# Side-chain changes in a nanobody against a Lactococcus nuclear transport factor 2 family protein

Target sequence: MEDAKKIIILYKDLNDWMVSKQTARLGRLFTEEAYLKHMTGYIQPITEWLEQIDSGEIKYFESTEENVKVLEINNHSAKLLGKNQVKAQVWGSMWSGGLQQIYHFVKINDVWRITGSEASSY

Starting nanobody sequence: QVQLQESGGGLVQAGGSLRLSCAASERISSFAVMGWFRQAPGREREFLAQIFLRNDTTYYAESVKDRTTISRDNAKNTVYLEMNNLNADDTGIYFCAANRKPPLFPGSPFDYWGQGTQVTVSS

The site on the target, a nuclear transport factor 2 family protein from Lactococcus, consisted mostly of strands, with M39, T40 and W91 in loops. In the starting model, the binder's CDR2 lay against target T40, G41 and Y42. Its CDR3 set L104 and F105 against a largely hydrophobic surface that included target M39, I58, V90 and W95. Numbering is sequential along each chain and follows no antibody scheme. All structures and binding outcomes here were computed, and none was measured.

## Around target M39 to Y42

Trial 1 combined Y59H and P102A, after which the binder showed a large gain in predicted affinity over the starting sequence. In CDR2, Y59 had rested on target T40. The smaller histidine kept that contact, reached target G41 and hydrogen-bonded to the backbone of target M39. In CDR3, alanine preserved proline's contacts with target Y42 and W91. The new bond was a plausible cause, although neither change was isolated. This variant became the parent sequence, the basis for further changes.

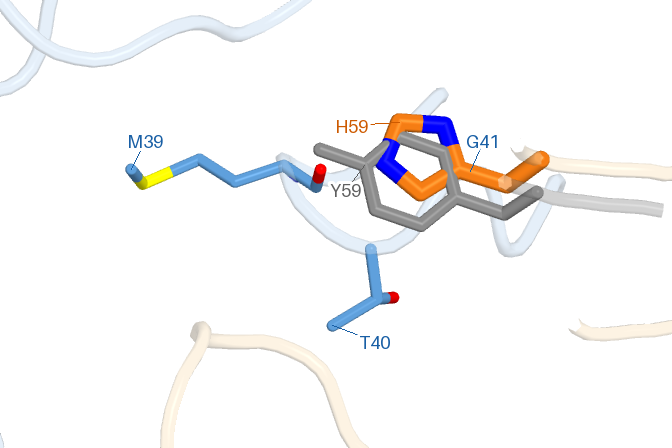
Y59H beside target M39, T40 and G41, with the old side chain gray, the new one orange and target residues blue. Only one of the repeated predictions is pictured each time, with dashes for its possible hydrogen bonds; only those that persist from model to model count as bonds in the text.

Trial 2 concerned F52H, and predicted binding worsened sharply. F52 in CDR2 had covered target T40, G41 and Y42, whereas histidine met only Y42, and binder P103 also stopped packing against target T40. The smaller, more polar ring probably covered this surface less well.

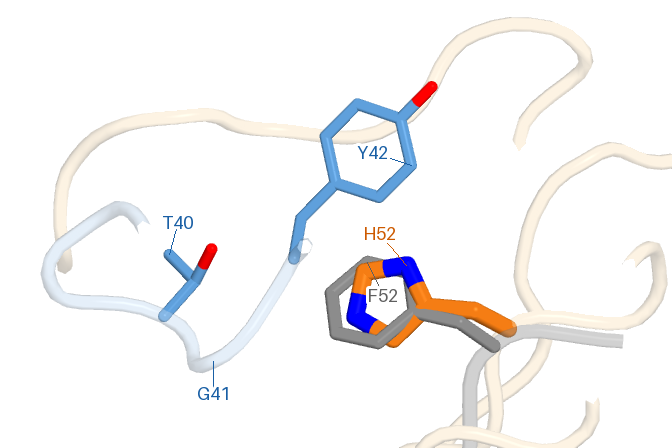
F52H with target T40, G41 and Y42.

In trial 3, the A102P and F105L variant was set against the parent sequence, and its modelled binding was far inferior. F105 had nestled among target M39, A88, V90 and W95, but the variant could not be placed reliably. Since the starting design had accommodated proline at 102, loss of the aromatic ring was the likelier cause.

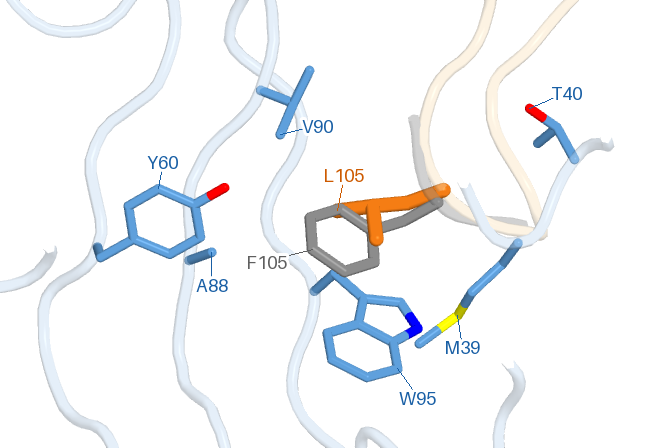
F105L with nearby target residues, including M39, A88, V90 and W95.

## CDR3 and the surface around target V90 and W95

The changes K101R, P106D and G107N in trial 4 were together a predicted improvement. Arginine lay against target W91 as lysine had. D106 kept proline's contact with target M39 and added a hydrogen bond to target W95. Where glycine had made no lasting contact, N107 packed against W95 and bonded to the backbone of target M94. These polar additions may have outweighed the loss of a backbone bond between binder L104 and target M39. All three changes entered the parent sequence.

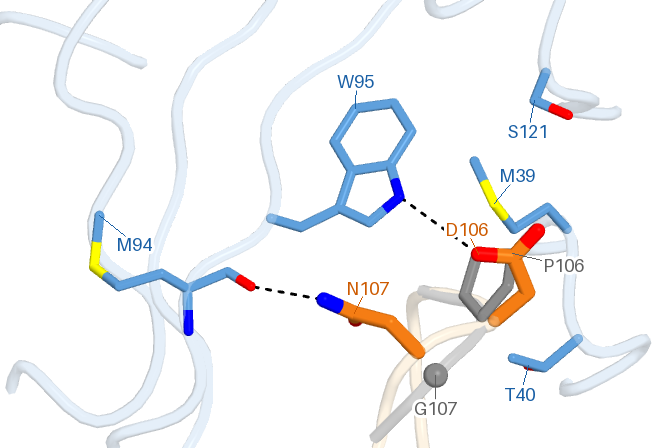
P106D and G107N with target residues including M39, M94 and W95.

After L104F in trial 5, the binder lost predicted affinity relative to the parent sequence. Phenylalanine retained leucine's contacts with target H38, Y42, I58 and V90, reached target Q44 and W49, and restored the backbone bond to target M39. However, binder D106 lost its bond to target W95. The bulkier ring may have shifted the loop at a cost that the added contacts did not repay.

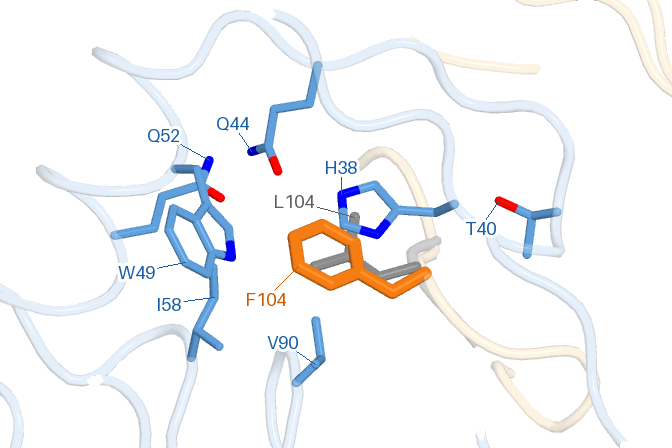
L104F among target residues including H38, Q44, W49, I58 and V90.

Trial 6 examined F52Y, L104F and N107D, and computed binding worsened greatly. Y52 touched only target Y42, while F104 again reached target Q44. D107 merely grazed target W95 and lost the bond to the target M94 backbone, perhaps because aspartate lacks asparagine's donor group. The hydrogen bonds of binder H59 and D106 also disappeared, as did the contact between binder F105 and target A88. No single change could be blamed.

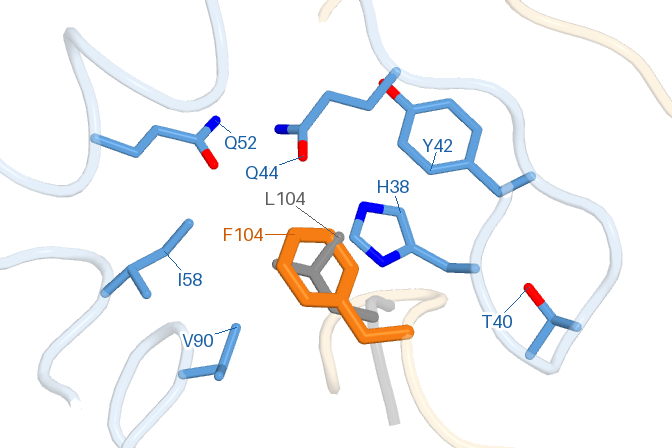
L104F with target residues including H38, Y42, Q44, I58 and V90.

## CDR2 and CDR3 along target M39 to I43

Compared with the parent sequence, the H59G, R101N and A102I variant of trial 7 was far inferior in predicted binding. It yielded no dependable model of the complex. Glycine removed the side chain that had bonded to target M39, asparagine shortened the one lying on target W91, and isoleucine added bulk beside target Y42. Any of these could have contributed.

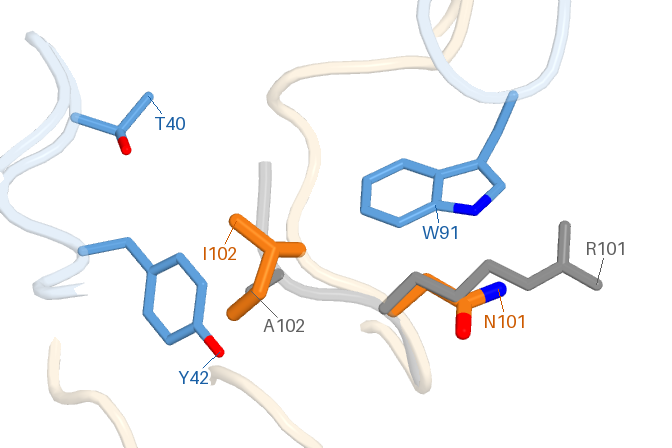
A102I and R101N laid onto the earlier design's pose, with target T40, Y42 and W91.

In trial 8, L53W, T57S, A102P and S108A amounted to a predicted improvement. Serine at 57 in CDR2 kept threonine's contact with target I43 and gained a hydrogen bond to the backbone of target G41. P102 met target Y42 as alanine had, and binder positions 53 and 108 made no persistent contact before or after. The serine bond offered the most visible explanation, though it was not tested alone. All four changes were carried forward.

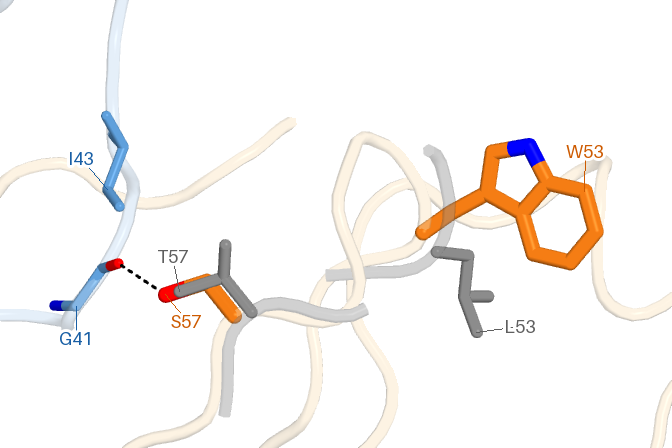
T57S and L53W with target G41 and I43.

Following P103F in trial 9, predicted affinity fell below that of the parent sequence. Both CDR3 residues packed against target T40 and bonded to it through their own backbone, so the contacts did not explain the loss. Proline's rigidity may have helped to shape the loop.

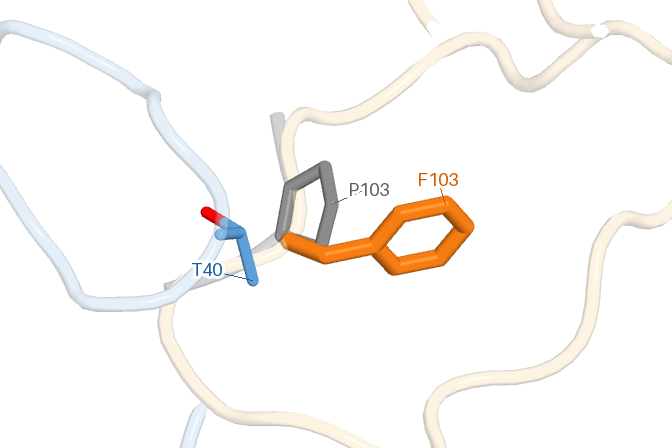
P103F beside target T40.

Trial 10 applied F52H to the current parent sequence, and modelled binding deteriorated steeply. Histidine kept target G41 and Y42 but lost T40. As in trial 2, this suggested that phenylalanine was better suited to spanning the whole patch.

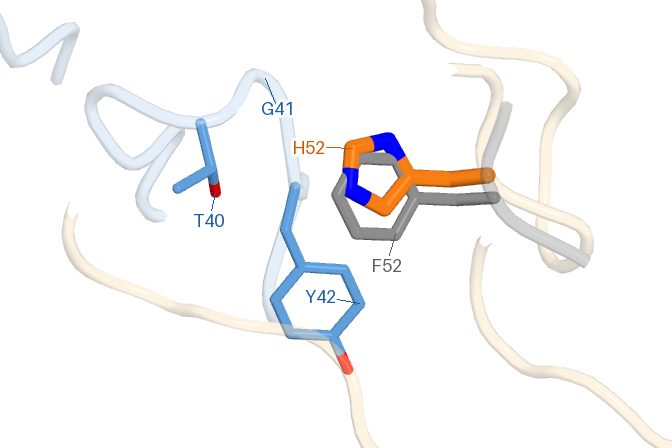
F52H next to target T40, G41 and Y42.

The trial 11 variant, carrying F52Y, P102W, P103H and F105K, was predicted to bind far less well than the parent sequence. Its position on the target was uncertain, so new contacts could not be assigned. Replacing both CDR3 prolines may have loosened the loop, and lysine would have brought a charge to the hydrophobic surface around target V90.

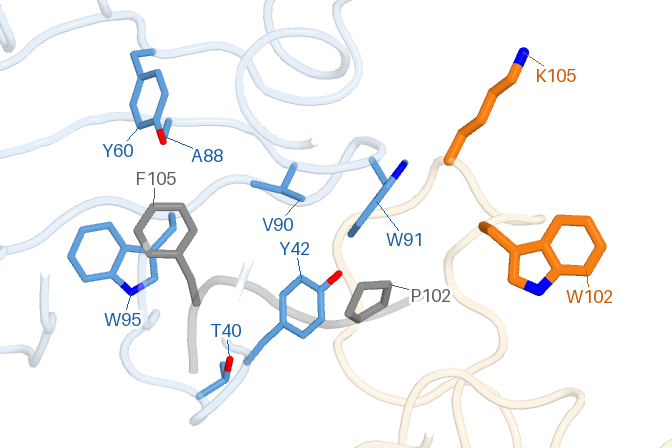
F105K and P102W laid onto the earlier design's pose, with target residues including Y42, V90, W91 and W95.

S57I with F105I, in trial 12, was a large predicted setback. Lacking a hydroxyl, I57 stayed on target I43 but lost the bond to target G41. I105 kept target V90 and W95 and reached S93, but gave up M39 and A88. Binder N107 also stopped packing against target W95. Either change could have accounted for the decline.

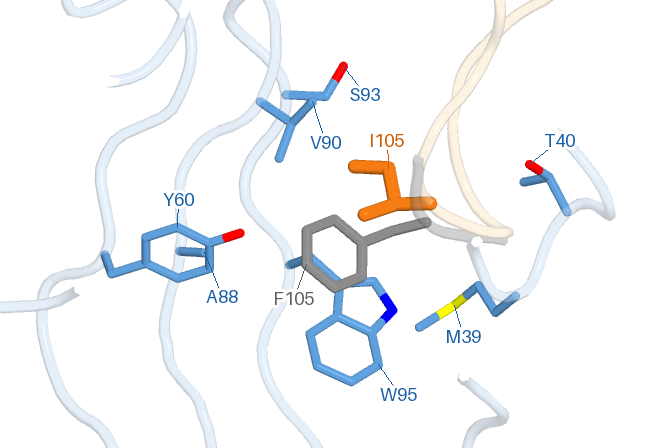
F105I with target residues including M39, A88, V90, S93 and W95.

After N55L in trial 13, the binder gained predicted affinity over the parent sequence. Asparagine in CDR2 had only brushed target I43, whereas leucine packed against it. Neighbouring binder R54 also gained contact with target Y42 and a hydrogen bond to the I43 backbone. Pairing two aliphatic side chains probably settled the loop against the strand, and the change was kept.

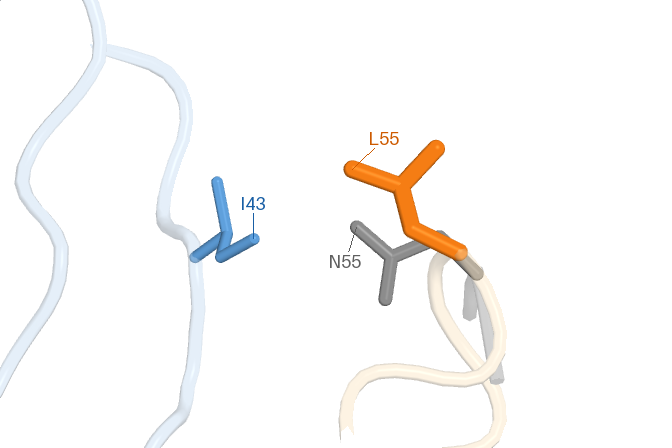
N55L beside target I43.

Trial 14 tested H59Q, and computed binding worsened greatly. Like histidine, glutamine bonded to the target M39 backbone and lay against target T40, leaving the result unexplained by contacts. The compact ring may have held that geometry more readily than a flexible amide side chain.

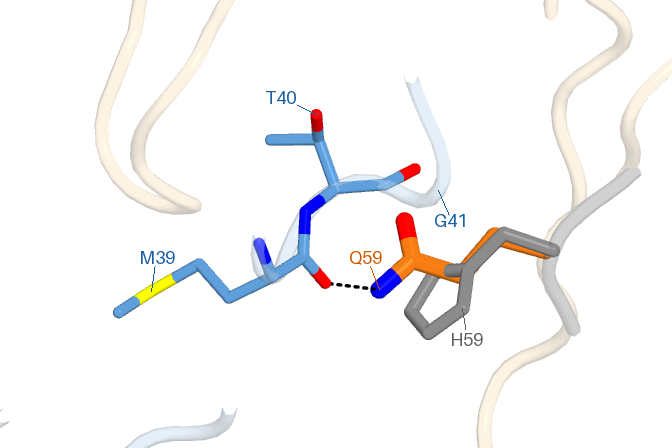
H59Q with target M39, T40 and G41.

Set against the parent sequence, the P102I variant of trial 15 was far inferior in predicted binding. Both residues met target Y42, so the contacts gave no reason. Because alanine had been accommodated here, isoleucine's branched bulk was a likelier cause than the loss of proline alone.

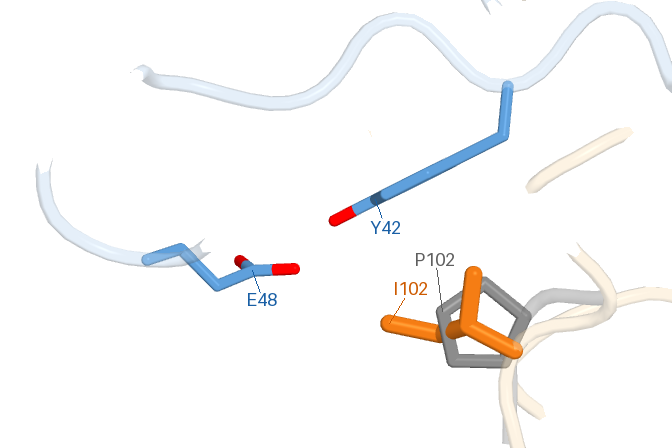
P102I with target Y42 and E48.

## The whole interface

The best design came from trial 13 and carried L53W, N55L, T57S, Y59H, K101R, P106D, G107N and S108A. It was predicted to bind far better than the start, with a confidently modelled interface.

Final sequence: QVQLQESGGGLVQAGGSLRLSCAASERISSFAVMGWFRQAPGREREFLAQIFWRLDSTHYAESVKDRTTISRDNAKNTVYLEMNNLNADDTGIYFCAANRRPPLFDNAPFDYWGQGTQVTVSS

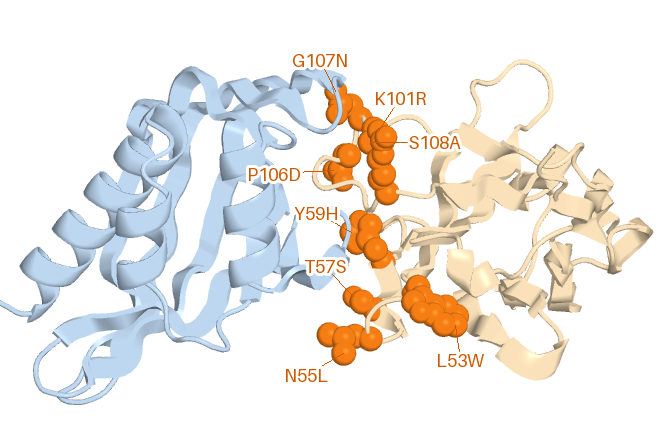
The final complex, with the target pale blue, the binder pale orange and side chains that differ from the start as orange spheres.

The predictions favored a CDR2 that combined nonpolar packing with hydrogen bonds to the target's backbone. Binder F52 covered target T40 to Y42, and binder L55 met target I43. Binder Q50, R54, S57 and H59 bonded to the backbone of target T40, I43, G41 and M39, respectively.

In CDR3, they favored proline or alanine at 102, proline at 103, and leucine at 104 with phenylalanine at 105 on the hydrophobic surface. R101, D106 and N107, near target W91, M39 and W95, were supported only as a group, and the D106 hydrogen bond was absent from the final model.

The predictions argued against histidine at binder position 52, glutamine at 59 and larger side chains at 102 to 104, even where contacts were preserved or added. Tyrosine at 52 and replacements of F105 also fared poorly, although always alongside other changes.